A nanobody on the helical face of an anti-sigma factor antagonist

The nanobody covers a helical surface of an anti-sigma factor antagonist from Planosporangium. Two neighbouring tryptophans and a pair of alanines form a hydrophobic patch there, bordered by arginines and other polar residues.

The target sequence is: MQVVVVPTGADSVQLAVIGEVDCITSPRLKARLWWALAEFDPRELVVDLSGVSFLDSTGRGALLYGWRIAQRHNCQLTVADPQPRVLAMLRIAGVAAHLGLDAAHS

The starting nanobody (VHH) sequence is: QVQLQESGGGLVQAGGSLRLSCAASAADFGDLILGWYRQAPGKERAAAAAAFPDGDTLAADSVKGRFTISRDNAKNTVYLQMNSLKPEDTAVYYCAAVTMDPDGGEYWGQGTQVTVSS

Here is the predicted structure of the unmutated complex.
Amino acid sequence: MQVVVVPTGADSVQLAVIGEVDCITSPRLKARLWWALAEFDPRELVVDLSGVSFLDSTGRGALLYGWRIAQRHNCQLTVADPQPRVLAMLRIAGVAAHLGLDAAHS
Amino acid sequence: QVQLQESGGGLVQAGGSLRLSCAASAADFGDLILGWYRQAPGKERAAAAAAFPDGDTLAADSVKGRFTISRDNAKNTVYLQMNSLKPEDTAVYYCAAVTMDPDGGEYWGQGTQVTVSS
């Protein structure tokens, strides 16, 4: 699993995830979400999941972890471009609304 | 439930080196994300470096190549080695610990002053 973090505006950051997010890799995703918030202190953090082929419940937990940390820092964390299987996983637990996925683009 | 105490700050000339230490009282030290933050006069607190439970580390671009974070889990201690110091590095340096638990907290030390003279 690879993570790429790119500032995209004065107060915005994109964090791209590439590969599989599971119990082995989810701790690194948590750490990278935390660091993106700590280093850039953004008002918006977009987690790009277009490169994620598999995400399980621990990956969902890592995204929620990032969302909670973002809330504490007055940052809106949203998820972009999840593949269909990943989107279904995020919707099953009712977490899609927190991550900005409850609309057609979400 | 995590208490952090920084040490090792002081006055140093530009080009010099300094090593900060942060002792932690934590049952699960090895599971924490550990970080060093700094706050320069008139600026907001900014992250300088972080050490993760899996042994990976990250540093801000402004200190990359000059600052190295390390952790000693046997001693419950995190270090920041600062080389090639510049006057712009003058700040209060804070140790931080963050849990990997989504309901967990963030913990901060009281800070240690680093002053780099030209």

Residues are numbered sequentially along each chain, without an antibody numbering scheme. At the start, the binder's framework and CDR loops gather around target Trp34 and Trp35. CDR2 also reaches target Arg28, and CDR3 runs past target Lys30, Tyr65, Arg68 and Arg72.

All structures and outcomes here are computed predictions about the interface, and none has been checked by experiment. Each mutant is made from the incumbent, the best design so far, and compared with it. Mutations are always in the binder.

The first mutant changes alanine 59 to isoleucine in CDR2, where the alanine only grazes target Trp35 and Glu39. The mutation is predicted to be harmful, and the starting design stays. The mutant cannot be placed reliably on the target, so there are no new contacts to interpret. One possibility is that a branched side chain is too bulky for this edge of the interface.

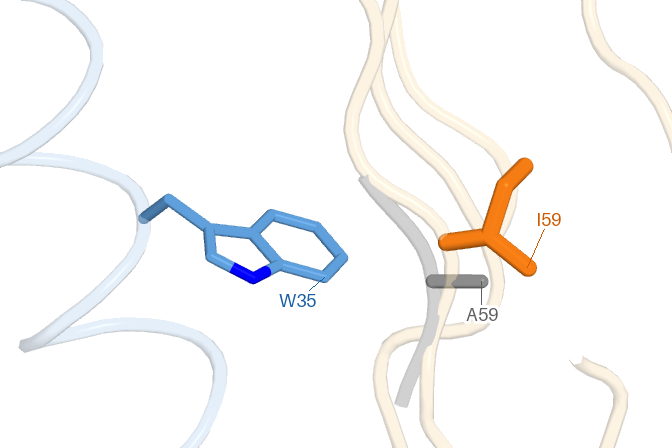
Alanine 59 to isoleucine, with the old side chain in gray, the new one in orange and target Trp35 in blue. Each close-up shows one of several predicted models, with close polar atoms joined by dashes; the description keeps to bonds found in a majority of the models.

Alanine 50 to leucine enlarges a CDR2 residue that rests against both target tryptophans, Trp34 and Trp35. Predicted binding is weaker, and the alanine is kept. No dependable bound arrangement emerges. Leucine suits aromatic rings chemically, but the methyl group of alanine may already fill the available space.

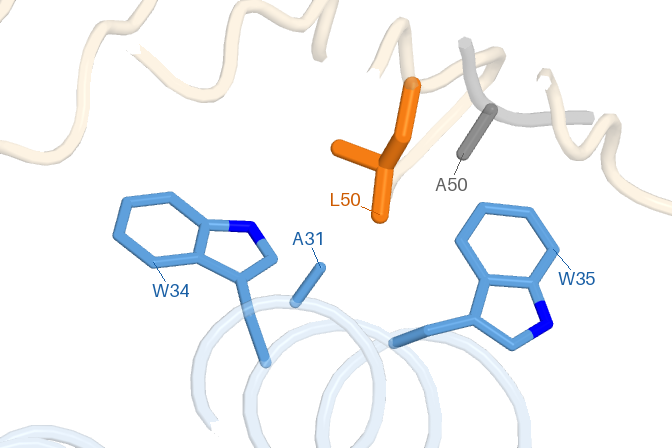
Alanine 50 to leucine, beside target Ala31, Trp34 and Trp35.

In CDR3, methionine 100 to tryptophan replaces a residue that lies against target Pro27 and Lys30 and makes a backbone hydrogen bond to that lysine. This is predicted to be harmful and is dropped. The binder's position becomes uncertain, perhaps because a rigid double ring cannot follow the surface as a flexible methionine does.

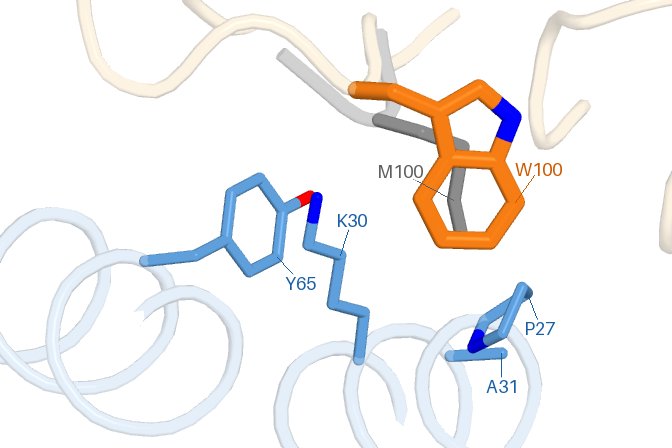
Methionine 100 to tryptophan, with target Pro27, Lys30, Ala31 and Tyr65.

Further along CDR3, glycine 105 to proline alters a residue in only glancing contact with target Arg72. Predicted binding is stronger, and this mutant becomes the incumbent. The proline has no lasting contact with the target, and the backbone hydrogen bond from binder Thr99 to target Tyr65 is lost, so the contacts do not explain the gain. Proline restricts the backbone and may make the loop less floppy.

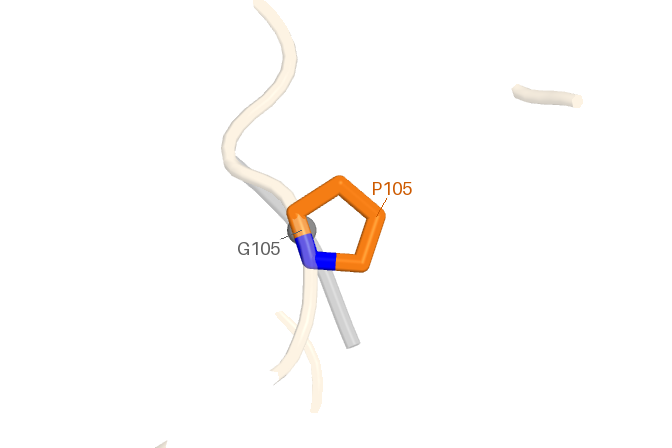
Glycine 105 to proline, with no target residue near enough to draw.

Proline 102 to glutamate puts a charge into the same loop. In the incumbent, this proline nestles against target Tyr65, Arg68 and Ile69, with a backbone hydrogen bond to Arg72. The change is predicted to be harmful, so Pro102 stays. The glutamate keeps that hydrogen bond and forms a salt bridge with Arg68, but no longer packs against Tyr65 or Ile69. Binder Asp61 also loses a backbone hydrogen bond to target Glu39. The new charge pair apparently does not repay what is given up.

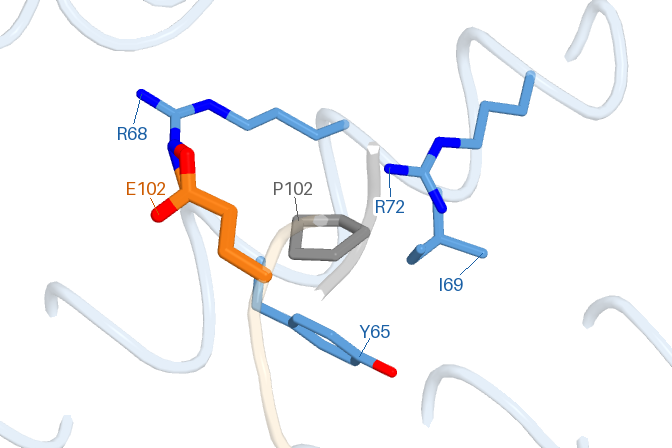
Proline 102 to glutamate, among target Tyr65, Arg68, Ile69 and Arg72.

Alanine 50 to valine returns to the CDR2 position that sits on target Trp34 and Trp35. Predicted binding is much weaker, and the incumbent stands. The model gives no trustworthy complex. Valine branches right beside the backbone, and together with the leucine result this suggests there is little room beyond a methyl group.

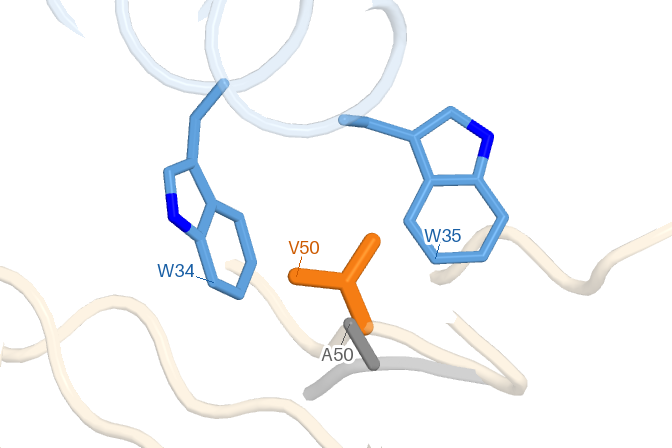
Alanine 50 to valine, next to target Trp34 and Trp35.

The next mutant combines phenylalanine 52 to aspartate, leucine 58 to isoleucine and glycine 104 to glutamine. In CDR2, Phe52 covers target Ala31 and Trp34, and Leu58 meets target Arg32 and Trp35. In CDR3, Gly104 makes a backbone hydrogen bond to target Arg72. The combination is predicted to be very harmful and is discarded. Its docking is unresolved. Placing a charge on the hydrophobic patch is a plausible cause, but the three effects cannot be separated.

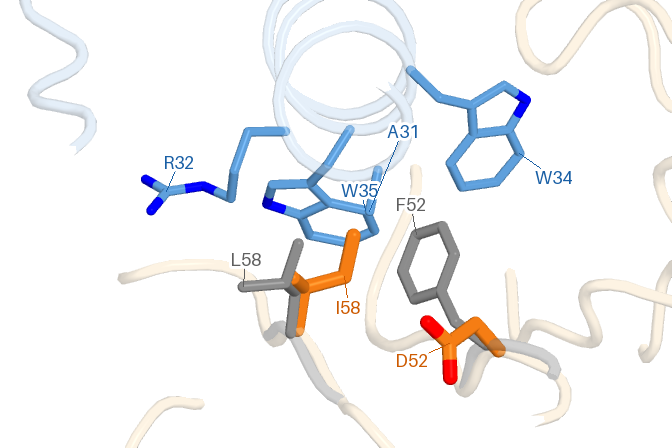
Leucine 58 to isoleucine and phenylalanine 52 to aspartate, overlaid on the earlier pose with target Ala31, Arg32, Trp34 and Trp35.

Isoleucine 33 to glutamate changes a CDR1 residue that leans on target Trp34. Predicted binding is far weaker, and the isoleucine remains. The mutant finds no convincing position on the target. A carboxylate is costly to strip of water, so it probably makes a poor substitute for a hydrocarbon against the tryptophan ring.

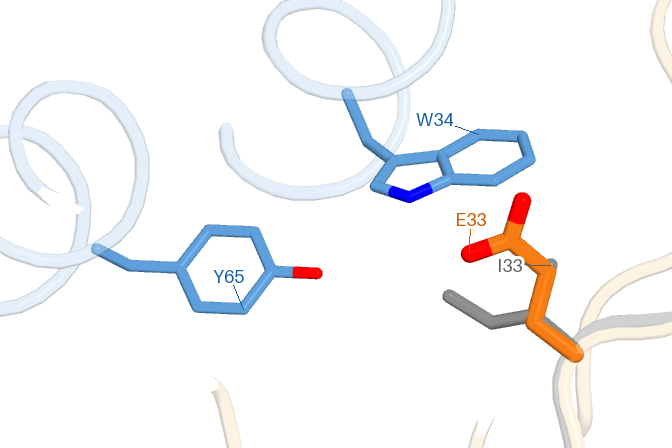
Isoleucine 33 to glutamate, overlaid on the earlier pose with target Trp34 and Tyr65.

Alanine 50 to methionine comes together with aspartate 101 to glutamine and glutamate 106 to glutamine. The alanine contacts the two target tryptophans, while both CDR3 acids just brush target Arg72. The set is predicted to be very harmful, and none of it is carried forward. No reliable interface is modelled. Crowding at position 50 would fit the earlier mutants, though removing negative charge near the arginine could also contribute.

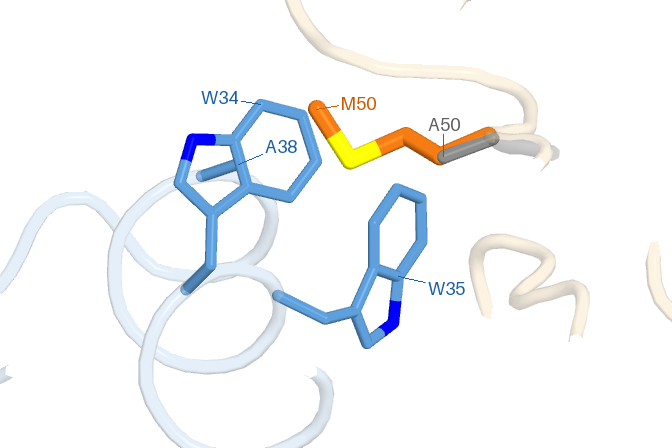
Alanine 50 to methionine, overlaid on the earlier pose with target Trp34, Trp35 and Ala38.

Proline 105 to threonine revisits a CDR3 position that now has no persistent contact with the target. The mutation is predicted to be helpful and joins the incumbent. The threonine itself only skims target Arg72, but its neighbours gain backbone hydrogen bonds: binder Thr99 to target Tyr65, Pro102 to target Arg68, and Asp103 to target Arg72. The one from binder Asp61 to target Glu39 is lost. Threonine may restrain the loop more than glycine while allowing a better fit than proline.

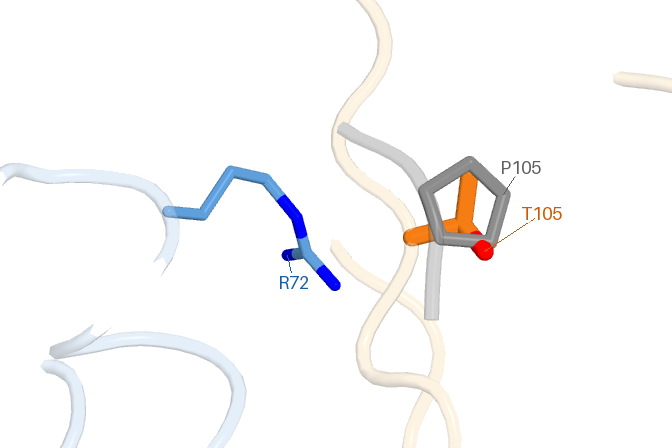
Proline 105 to threonine, near target Arg72.

Aspartate 103 to tyrosine replaces a CDR3 residue that has a salt bridge with target Arg68 and a backbone hydrogen bond to target Arg72. It is predicted to be harmless, but with no gain the incumbent is unchanged. The tyrosine keeps the backbone bond and loses the salt bridge, which suggests that this particular charge pair contributes little.

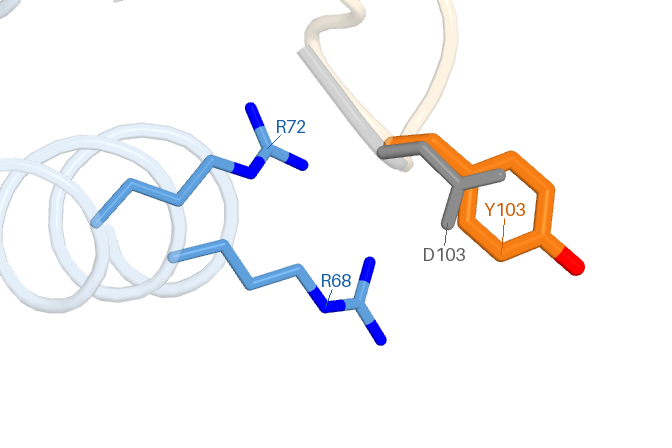
Aspartate 103 to tyrosine, with target Arg68 and Arg72.

Methionine 100 to tyrosine again changes the CDR3 residue lying along target Pro27 and Lys30. Predicted binding is much weaker, and the mutant is set aside. As with tryptophan, its placement is too uncertain to read contacts from. The two results suggest that this site accommodates aromatic rings poorly.

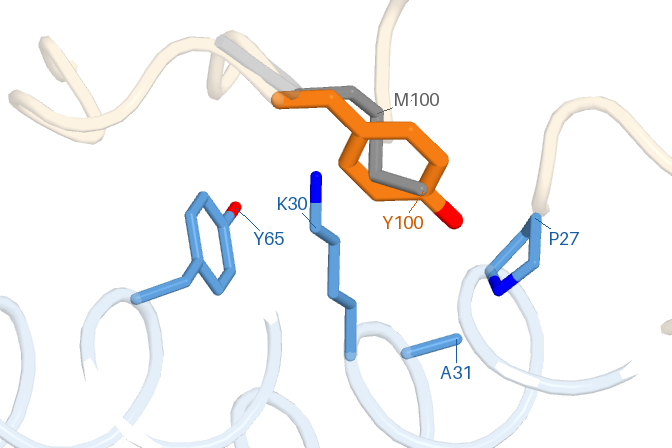
Methionine 100 to tyrosine, beside target Pro27, Lys30, Ala31 and Tyr65.

Glycine 104 to aspartate adds an acid where the CDR3 backbone forms a hydrogen bond with target Arg72. The mutation is predicted to be very harmful, and the glycine stays. Despite its complementary charge, the aspartate makes no stable target contact, and binder Thr99, Pro102 and Asp103 lose their backbone hydrogen bonds to the target as well. Glycine can adopt backbone angles that are difficult for other residues, and the loop's bound shape probably depends on that freedom here.

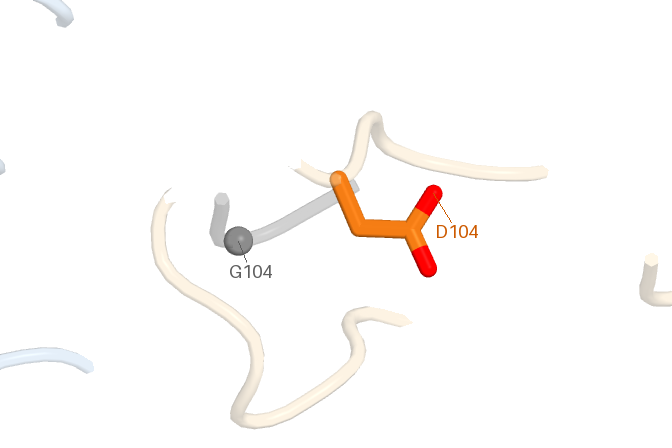
Glycine 104 to aspartate, with no target residue near enough to draw.

Back in CDR2, aspartate 56 to glycine removes a side chain that has no consistent partner on the target. Predicted binding is stronger, making this the new incumbent. The glycine only lightly touches target Arg28. Elsewhere, binder Phe52 shifts from target Trp34 to Arg32, binder Glu106 gains a hydrogen bond to target Trp34, and binder Asp103 loses its salt bridge with target Arg68. The benefit seems indirect, perhaps because CDR2 can settle differently.

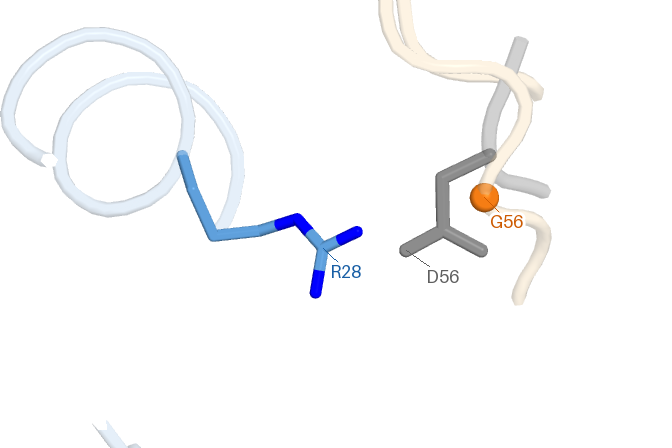
Aspartate 56 to glycine, near target Arg28.

Glutamate 106 to tyrosine changes a CDR3 residue that now forms hydrogen bonds with target Trp34 and His73, rests against that histidine, and makes a salt bridge with target Arg72. Predicted binding is about the same, so the incumbent keeps its glutamate. The tyrosine preserves the hydrogen bonds and packs against Arg72 in place of the salt bridge. Binder Phe52 moves back from target Arg32 to Trp34, while binder Ile33 and Tyr37 lose their packing against target Ala31 and Ala38, respectively. Gains and losses appear to cancel.

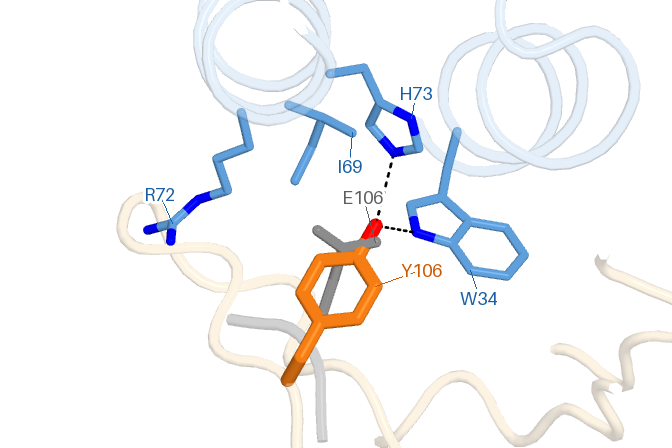
Glutamate 106 to tyrosine, with target Trp34, Ile69, Arg72 and His73.

Another mutant joins leucine 58 to glycine and methionine 100 to leucine with the same glutamate 106 to tyrosine. Beforehand, Leu58 contacts target Arg32 and Trp35, Met100 contacts target Pro27 and Lys30, and Glu106 engages target Trp34, Arg72 and His73. The combination is predicted to be helpful, and all three mutations enter the incumbent.

Gly58 scarcely reaches target Trp35, but binder Phe52 now lies against that ring, and binder Asp54 gains a salt bridge with target Arg32. Leu100 keeps the methionine's contacts and adds target Tyr65. Tyr106 both packs against target Trp34 and forms a hydrogen bond with it, while binder Tyr37 loses its packing against target Ala38. Since the tyrosine alone is neutral, the gain presumably needs at least one of the other mutations, but neither can be singled out.

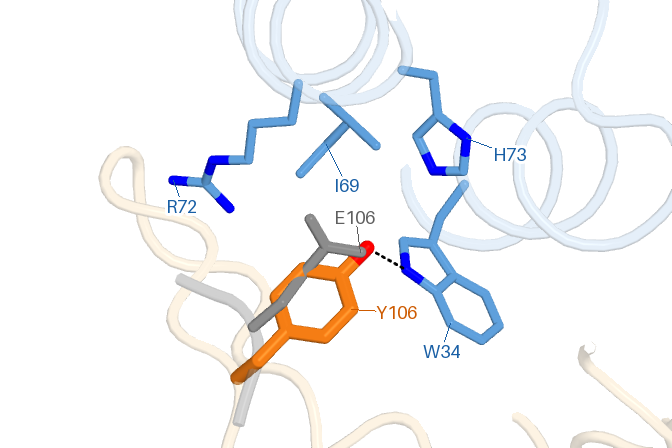
Glutamate 106 to tyrosine in the combined mutant, with target Trp34, Ile69, Arg72 and His73.

Isoleucine 33 to tyrosine, phenylalanine 52 to arginine and glycine 104 to proline together alter all three CDRs. Ile33 touches target Ala31 and Trp34, Phe52 touches target Ala31, Arg32 and Trp35, and Gly104 has its backbone hydrogen bond to target Arg72. Predicted binding is far weaker, and the incumbent holds. No well-defined complex results. Extra bulk at 33, a positive charge near the target's arginines, or a locked backbone at 104 could each be responsible.

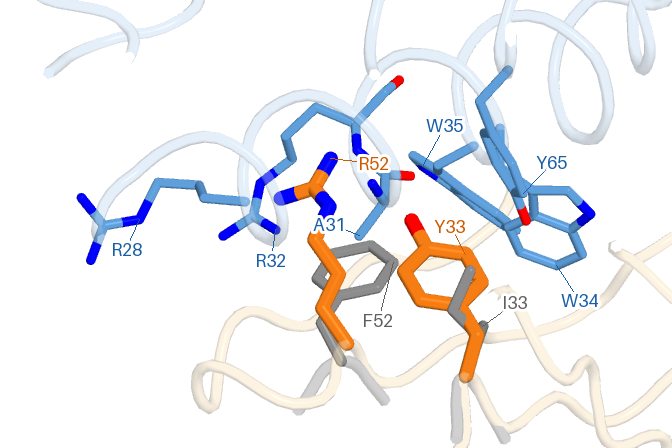
Isoleucine 33 to tyrosine and phenylalanine 52 to arginine, overlaid on the earlier pose with target Arg28, Ala31, Arg32, Trp34, Trp35 and Tyr65.

Aspartate 54 to glutamate lengthens, by one methylene group, the CDR2 acid that forms salt bridges with target Arg28 and Arg32. The mutation is predicted to be very harmful and is not kept. The glutamate carries the same charge yet holds no steady contact with the target. These salt bridges probably depend on exactly where the carboxylate sits.

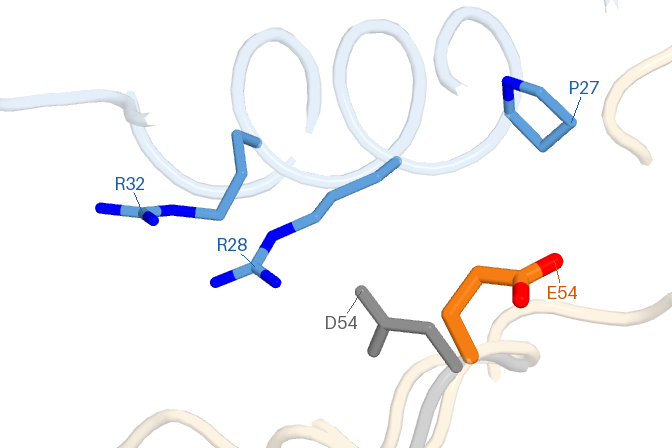
Aspartate 54 to glutamate, with target Pro27, Arg28 and Arg32.

The best design overall differs from the start by Gly56, Gly58, Leu100, Thr105 and Tyr106. Its predicted binding is much stronger than that of the starting design, and its interface is modelled with confidence.

Its sequence is: QVQLQESGGGLVQAGGSLRLSCAASAADFGDLILGWYRQAPGKERAAAAAAFPDGGTGAADSVKGRFTISRDNAKNTVYLQMNSLKPEDTAVYYCAAVTLDPDGTYYWGQGTQVTVSS

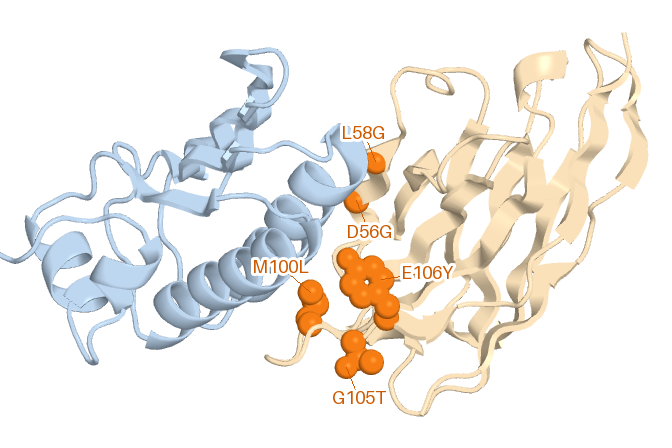
The whole final complex, with the target in pale blue, the binder in pale orange and the side chains that differ from the start as orange spheres.

The predictions favor a binder that surrounds target Trp34 and Trp35 with closely fitted, largely hydrophobic side chains. Binder Ile33, Tyr37, Ala47, Ala50, Phe52, Val98 and Tyr106 supply this cover, with alanine preferred at 50 and either glutamate or tyrosine able to form the hydrogen bond from 106 to Trp34. Around that patch, they favor aspartate at binder position 54 to pair with target Arg28 and Arg32, and a nonaromatic hydrophobic residue, methionine or leucine, at 100 against target Pro27 and Lys30.

They also favor a CDR3 whose backbone can form hydrogen bonds with target Tyr65, Arg68 and Arg72, here with proline at 102, glycine at 104 and threonine at 105. Glycine at 56 in CDR2 appears to help indirectly, and position 103 tolerates either aspartate or tyrosine. The predictions argue against added bulk at 50 or 59, an acid at 33, aromatic rings at 100, a longer acid at 54, and acids at 102 or 104, even though target arginines lie close by.